The target is a KTSC domain protein from Leptospira: MLIKTEFSAVDRTLERHFVTSPLIKAIGYDTETRTLEIEFHTDEILTYREISFDVYVTFMAAPSKAEFWQLYIK

The starting nanobody, numbered sequentially along its chain: QVKLQESGGGLVQPGGSLRLSCASSVPLSSFLVMGWYRQAPGKQRELVAGISGDGNTFYADSVKGRFTISRDDAKNTVFLQMNSLTTEDTAVYYCNAIELARGKLYKYWGQGTQVTVSS

The two are predicted to dock like this:
Amino acid sequence: MLIKTEFSAVDRTLERHFVTSPLIKAIGYDTETRTLEIEFHTDEILTYREISFDVYVTFMAAPSKAEFWQLYIK
Amino acid sequence: QVKLQESGGGLVQPGGSLRLSCASSVPLSSFLVMGWYRQAPGKQRELVAGISGDGNTFYADSVKGRFTISRDDAKNTVFLQMNSLTTEDTAVYYCNAIELARGKLYKYWGQGTQVTVSS
Repeated sequence: MLIKTEFSAVDRTLERHFVTSPLIKAIGYDTETRTLEIEFHTDEILTYREISFDVYVTFMAAPSKAEFWQLYIK
Repeated sequence: QVKLQESGGGLVQPGGSLRLSCASSVPLSSFLVMGWYRQAPGKQRELVAGISGDGNTFYADSVKGRFTISRDDAKNTVFLQMNSLTTEDTAVYYCNAIELARGKLYKYWGQGTQVTVSS
């Protein structure tokens, strides 16, 4: 099973938005799939499923994206 | 103590508009994010729209293009303008505020205001 290929082959409507953080480069969210993507300055991308819309909204409002990620996402 | 009070709900015909207001007992700058949730009978409460302290807005897909959240910091009030209403928008609408203090999240809720969309 080619998990990476399916990830790459899926029609991506998800846009990531740059944020100000020492660790996190950009954050994106898909409301229909409830999927959160976090792009780090290392260019690593982590995908989190079953993330509610209100958690994403609170995350985007947080003053420290790295701290919020560690406490409420990771 | 933080208190949130909604107003502006009521009965409206499909295609109509309503404007909800949420008055806060404290300055809106006290909150990380404020928002409107709704709960229809038999359904879970869902976030409809949110607005951050720096003015960024967020909308559920079901209301995008029809609803607009805004804030008036001088009046300590958040608004939800609801246009092109359908019967699926019938719900109790709750104002919510989230405070971040000393690394902890605190949530505050209003009592709710009924919106009914019916012919």

All structures and effects described here are computed predictions, not measurements.

## Trial 1: L32T

L32T replaced a leucine in the binder's CDR1 loop that lay against target A61 and A62. Predicted binding was unchanged, and the change was not kept. Threonine retained the A61 contact, binder V33 settled against A61 too, and binder L100 traded target P63 for F68 and Y72. Leucine's full bulk appeared dispensable here.

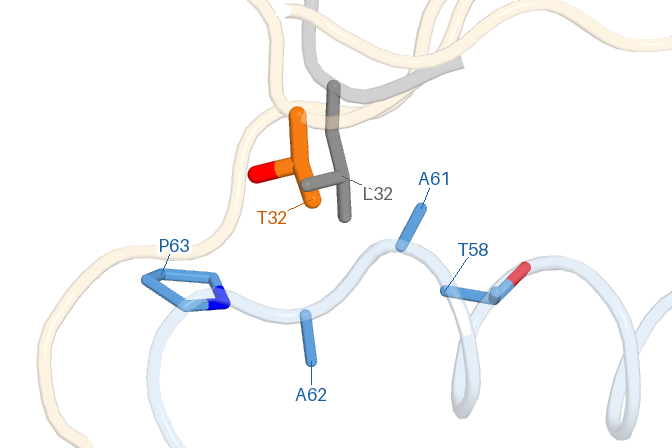
L32T near target A61, A62 and P63, with the old side chain gray, the new one orange and target residues blue. In every panel, a dashed line is a polar contact in that particular model; the discussion ignores those that don't recur across predictions.

## Trial 2: V33L+F58Y

In CDR1, binder V33 only grazed target V57, T58 and A61, while F58 in CDR2 rested on target V57 and M60. V33L+F58Y was expected to enhance affinity and became the best design so far. The longer L33 packed against all three residues that valine had grazed, and Y58 kept phenylalanine's contacts, although binder G103 lost a backbone hydrogen bond to target Y72. Fuller packing was a plausible cause, but this trial could not separate the two changes.

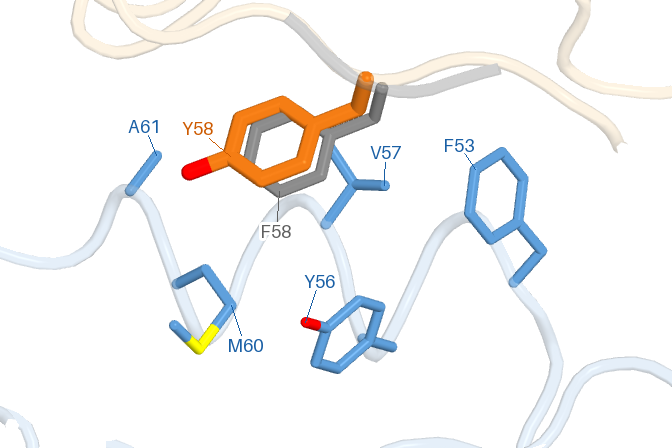
F58Y beside target F53, Y56, V57, M60 and A61.

## Trial 3: Y58I+I98S

Y58I+I98S altered the binder ring covering target V57 and M60, along with a CDR3 isoleucine that brushed target T58. Predicted binding was greatly reduced, and the binder could not be placed with confidence. Both changes removed nonpolar surface, so either might have been responsible.

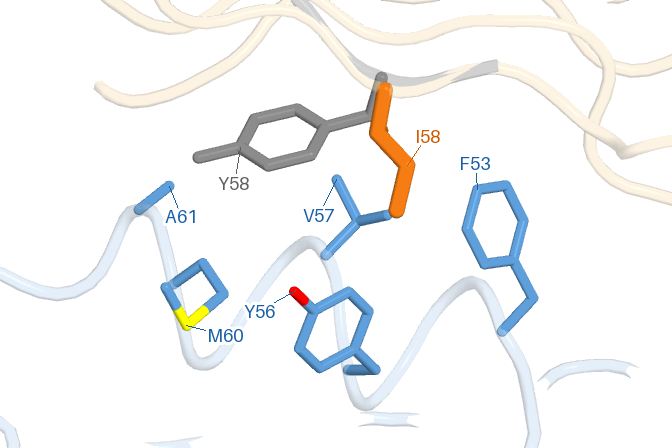
Y58I laid onto the earlier design's pose, near target V57 and M60.

## Trial 4: Y58F

Y58F removed the hydroxyl from the binder tyrosine on target V57 and M60. Predicted affinity stayed about the same, and tyrosine was retained. Phenylalanine made the same contacts, suggesting that the hydroxyl added little. Because this variant differed from the start only by V33L, it also pointed to L33 as the source of the gain in trial 2.

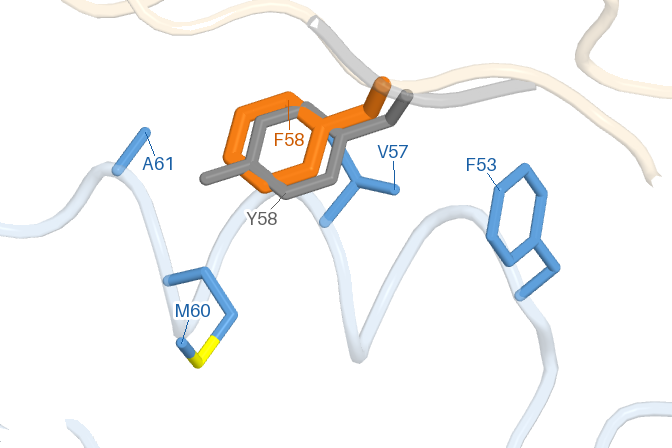
Y58F with target F53, V57, M60 and A61.

## Trial 5: L33F+Y58H

Binder L33 lay on target V57, T58 and A61, and binder Y58 on V57 and M60. Changing both with L33F+Y58H was computed to be highly unfavorable, and no reliable complex emerged. Phenylalanine may have crowded the site, or the smaller, more polar histidine may have suited its nonpolar partners poorly.

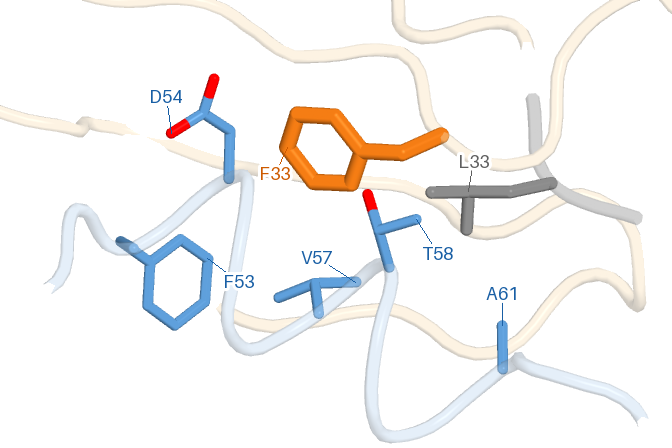
L33F among target F53, D54, V57, T58 and A61.

## Trial 6: L32F+Y59M

L32F+Y59M changed the binder leucine on target A61 and A62, and a CDR2 tyrosine in marginal contact with target F53. The variant was predicted to bind far more weakly, and its position on the target was uncertain. Added bulk at 32 and the loss of a ring at 59 were both possible causes.

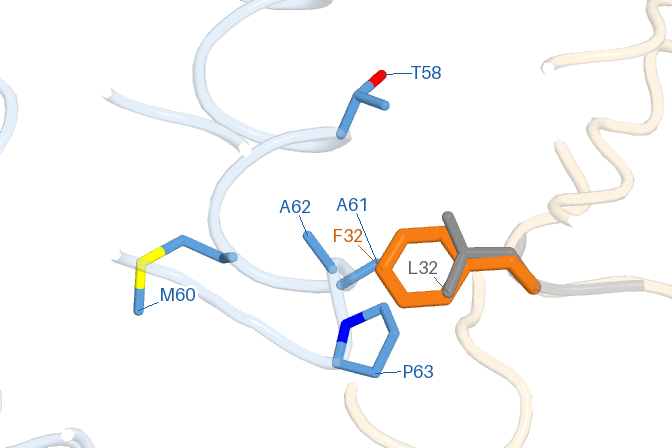
L32F superimposed on the earlier design's pose, near target A61, A62 and P63.

## Trial 7: Y58D

Y58D put a short, acidic side chain where the binder's tyrosine covered target V57 and M60. This was predicted to destabilize the complex severely, leaving no dependable binding geometry. Valine and methionine offer a charge no partner, and aspartate probably could not replace the ring's broad contact.

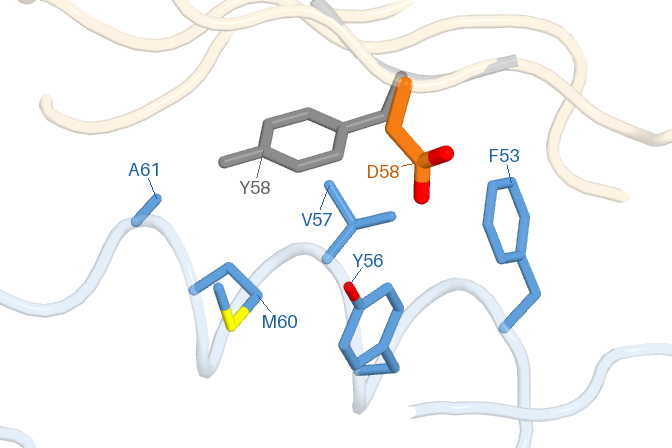
Y58D placed on the earlier design's pose, near target V57 and M60.

## Trial 8: L32F

L32F alone enlarged the binder side chain facing target A61 and A62. Predicted binding fell sharply, and the binder found no clear placement. A rigid ring was probably too bulky at this end of the target helix. This change was enough to account for trial 6, leaving the effect of Y59M unknown.

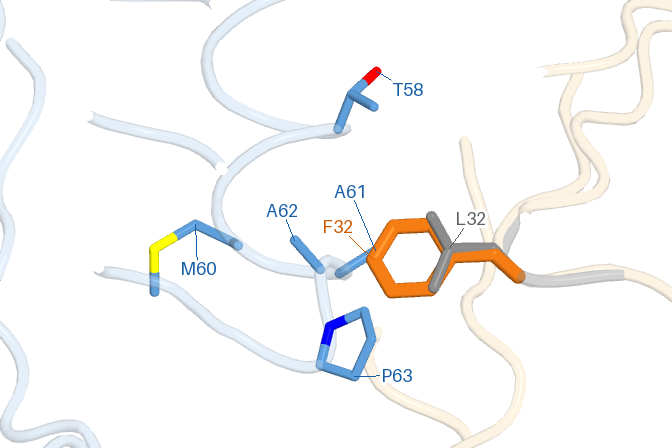
L32F overlaid on the earlier design's pose, with target T58, M60, A61, A62 and P63.

## Trial 9: L32P+L105F

L32P+L105F replaced two binder leucines, one on target A61 and A62 and the other, in CDR3, on target Y72. The pair was expected to reduce affinity greatly, and the modelled complex was unreliable. Proline may have distorted CDR1 by restricting its backbone, or phenylalanine may have fitted poorly against Y72.

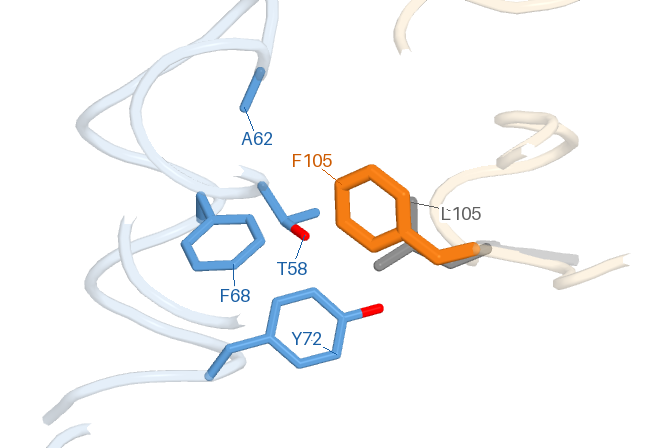
L105F laid onto the earlier design's pose, near target T58, A62, F68 and Y72.

## Trial 10: Y58M

Y58M exchanged the binder ring on target V57 and M60 for a flexible, nonpolar chain. The computed effect was strongly unfavorable, with no well-defined docking. Hydrophobicity alone seemed insufficient, perhaps because methionine lacks the flat, rigid face shared by tyrosine and phenylalanine.

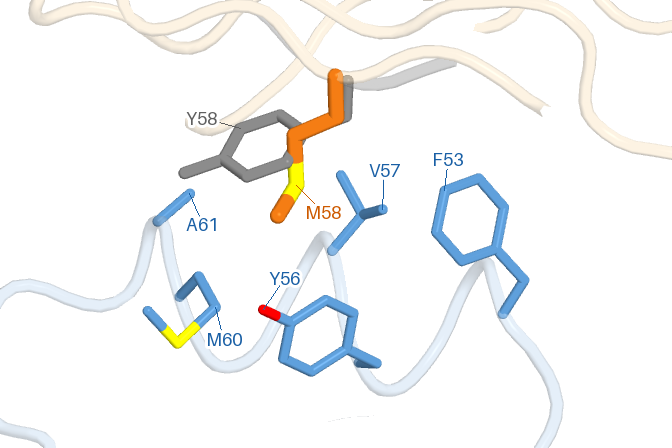
Y58M alongside target F53, Y56, V57, M60 and A61.

## Trial 11: Y58L

Y58L set a branched aliphatic side chain in place of the binder tyrosine on target V57 and M60. Much weaker binding was predicted, and the binder's orientation was unresolved. Together with the methionine result, this suggested that the patch needed the shape and reach of an aromatic ring.

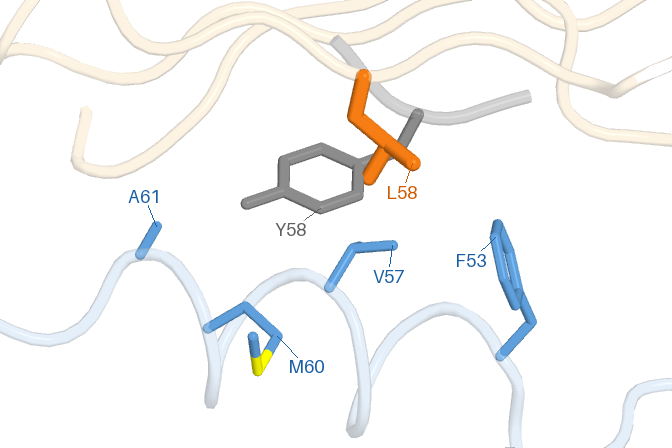
Y58L next to target F53, V57, M60 and A61.

## Trial 12: Y59D

Binder Y59 made only glancing contact with target F53. Replacing it through Y59D was predicted to destabilize the complex greatly, and no trustworthy arrangement was found. So small a contact did not explain the result. The tyrosine may have supported the binder's own structure, or the new charge may have been poorly tolerated.

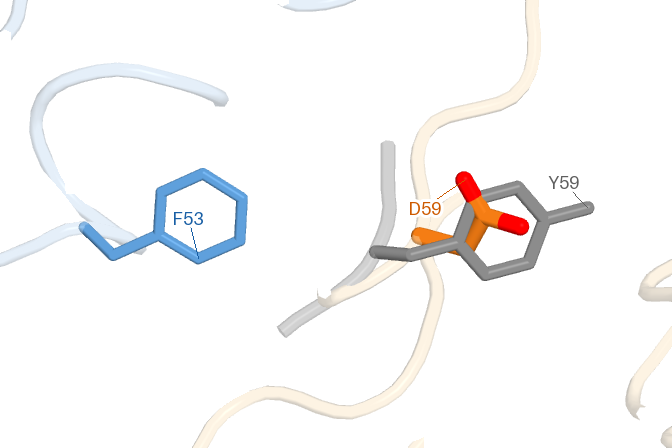
Y59D with target F53.

## Trial 13: L32N

L32N introduced a small amide where the binder's leucine met target A61 and A62. Predicted binding improved, making this the best design so far. N32 itself only skimmed target A61 and P63, but binder L100 gained contacts with target A62 and F68, and binder G103 formed a backbone hydrogen bond to target E67. The benefit was probably indirect, through the seating of CDR3. Size alone did not explain it, since threonine had brought no gain in the starting design.

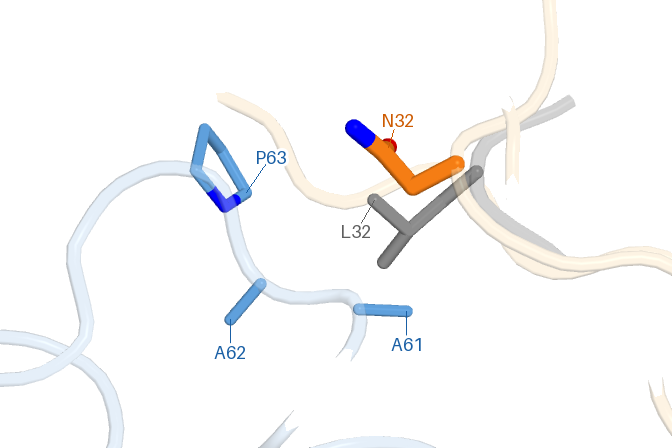
L32N near target A61, A62 and P63.

## Trial 14: K107R

K107R changed a CDR3 lysine that had no stable contact with the target. Expected affinity was essentially unchanged, so lysine stayed. Arginine formed a salt bridge with target D54, and binder I98 packed against target T58. However, binder G103 lost its hydrogen bond to target E67, and binder L105 its contact with target Y72. These gains and losses may have cancelled.

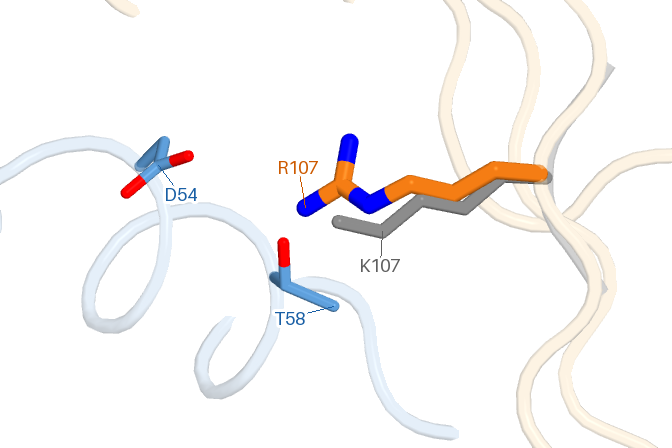
R107, introduced by K107R, with target D54 and T58.

## Trial 15: Y58E+K104L

Y58E+K104L replaced the binder ring on target V57 and M60, and a CDR3 lysine at the fringe of target Y72. The combination was computed to be very unfavorable and gave no convincing complex. An acid on the nonpolar patch was the likelier cause, given the aspartate result, but K104L was never tested alone.

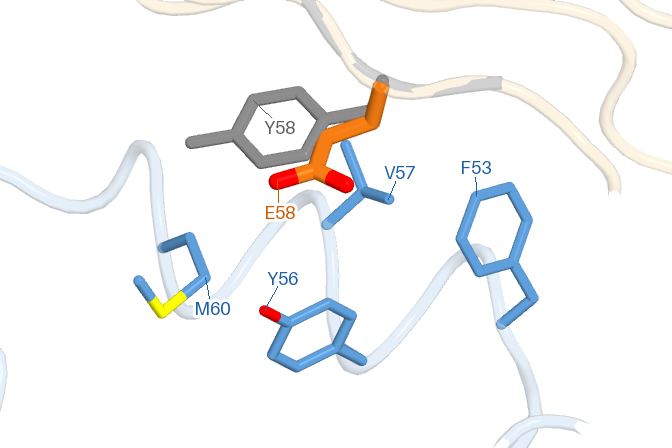
Y58E superimposed on the earlier design's pose, near target F53, Y56, V57 and M60.

## Trial 16: L33M

L33M substituted an unbranched side chain for the binder leucine on target V57, T58 and A61. This variant was predicted to bind much more weakly and could not be positioned reliably. The two residues are similar in size, so the site may have favored a compact, branched shape, as valine and leucine both have.

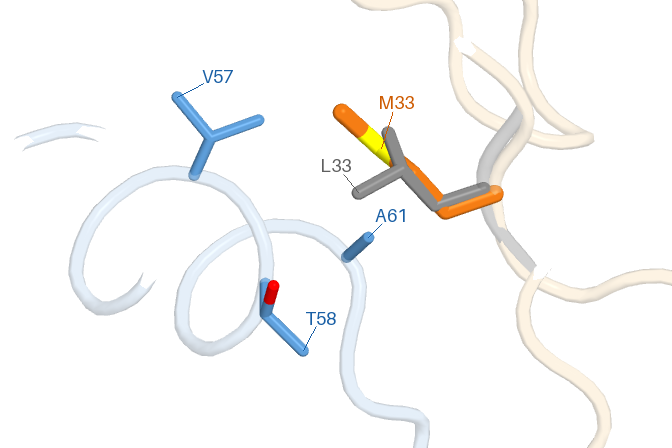
L33M overlaid on the earlier design's pose, with target V57, T58 and A61.

## Trial 17: L100F

L100F enlarged a CDR3 side chain that sat against target A62, P63 and F68. It was predicted to stabilize the complex and was kept. F100 preserved those contacts and also reached target T58, as did binder I98, while the hydrogen bond from binder G103 to target E67 was lost. The ring probably filled this largely nonpolar site more completely, outweighing that loss.

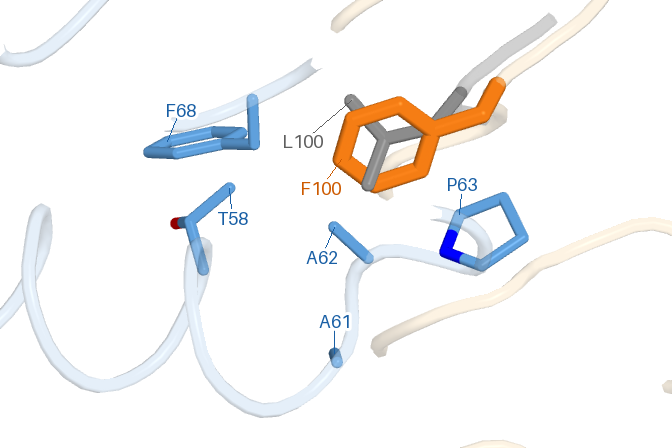
L100F among target T58, A61, A62, P63 and F68.

## What the target wants

The best design overall carried L32N+V33L+F58Y+L100F. It had a confidently modelled interface and was predicted to bind far more tightly than the starting nanobody.

Final sequence: QVKLQESGGGLVQPGGSLRLSCASSVPLSSFNLMGWYRQAPGKQRELVAGISGDGNTYYADSVKGRFTISRDDAKNTVFLQMNSLTTEDTAVYYCNAIEFARGKLYKYWGQGTQVTVSS

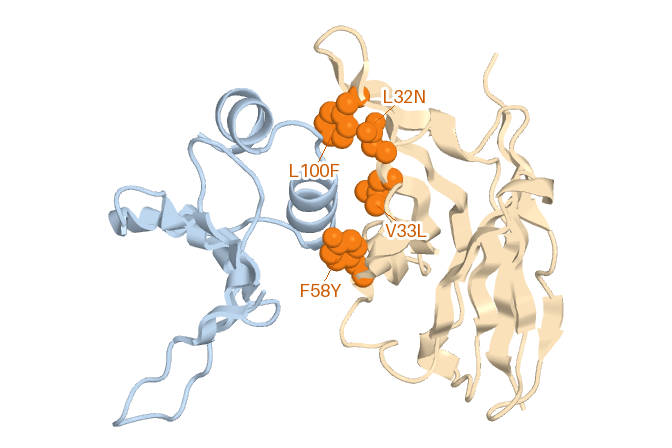
The whole final complex, with the target pale blue, the binder pale orange and side chains that differ from the start as orange spheres.

The predictions favor close nonpolar packing along the target helix running from F53 to A61. Binder position 33 did best with leucine, against target V57, T58 and A61. Position 58 called for tyrosine or phenylalanine over target V57 and M60. Phenylalanine at 100 extended the packing to target A62, P63 and F68, while the small, polar asparagine was preferred at 32.

Other binder residues completed the modelled interface. In the framework, Y37 and D61 hydrogen-bonded to target D54 and T31, respectively, L47 lay on target F53, D54 and V57, and A60 met target F53. These four were never varied. In CDR3, I98 and L105 contacted target T58 and Y72, respectively, and were changed only alongside other residues.

The predictions argue against phenylalanine at binder position 32, methionine at 33, aliphatic or acidic residues at 58, and aspartate at 59. An added salt bridge to target D54 brought no net predicted gain, so the side chains most favored were those whose shape matched the target's nonpolar surface.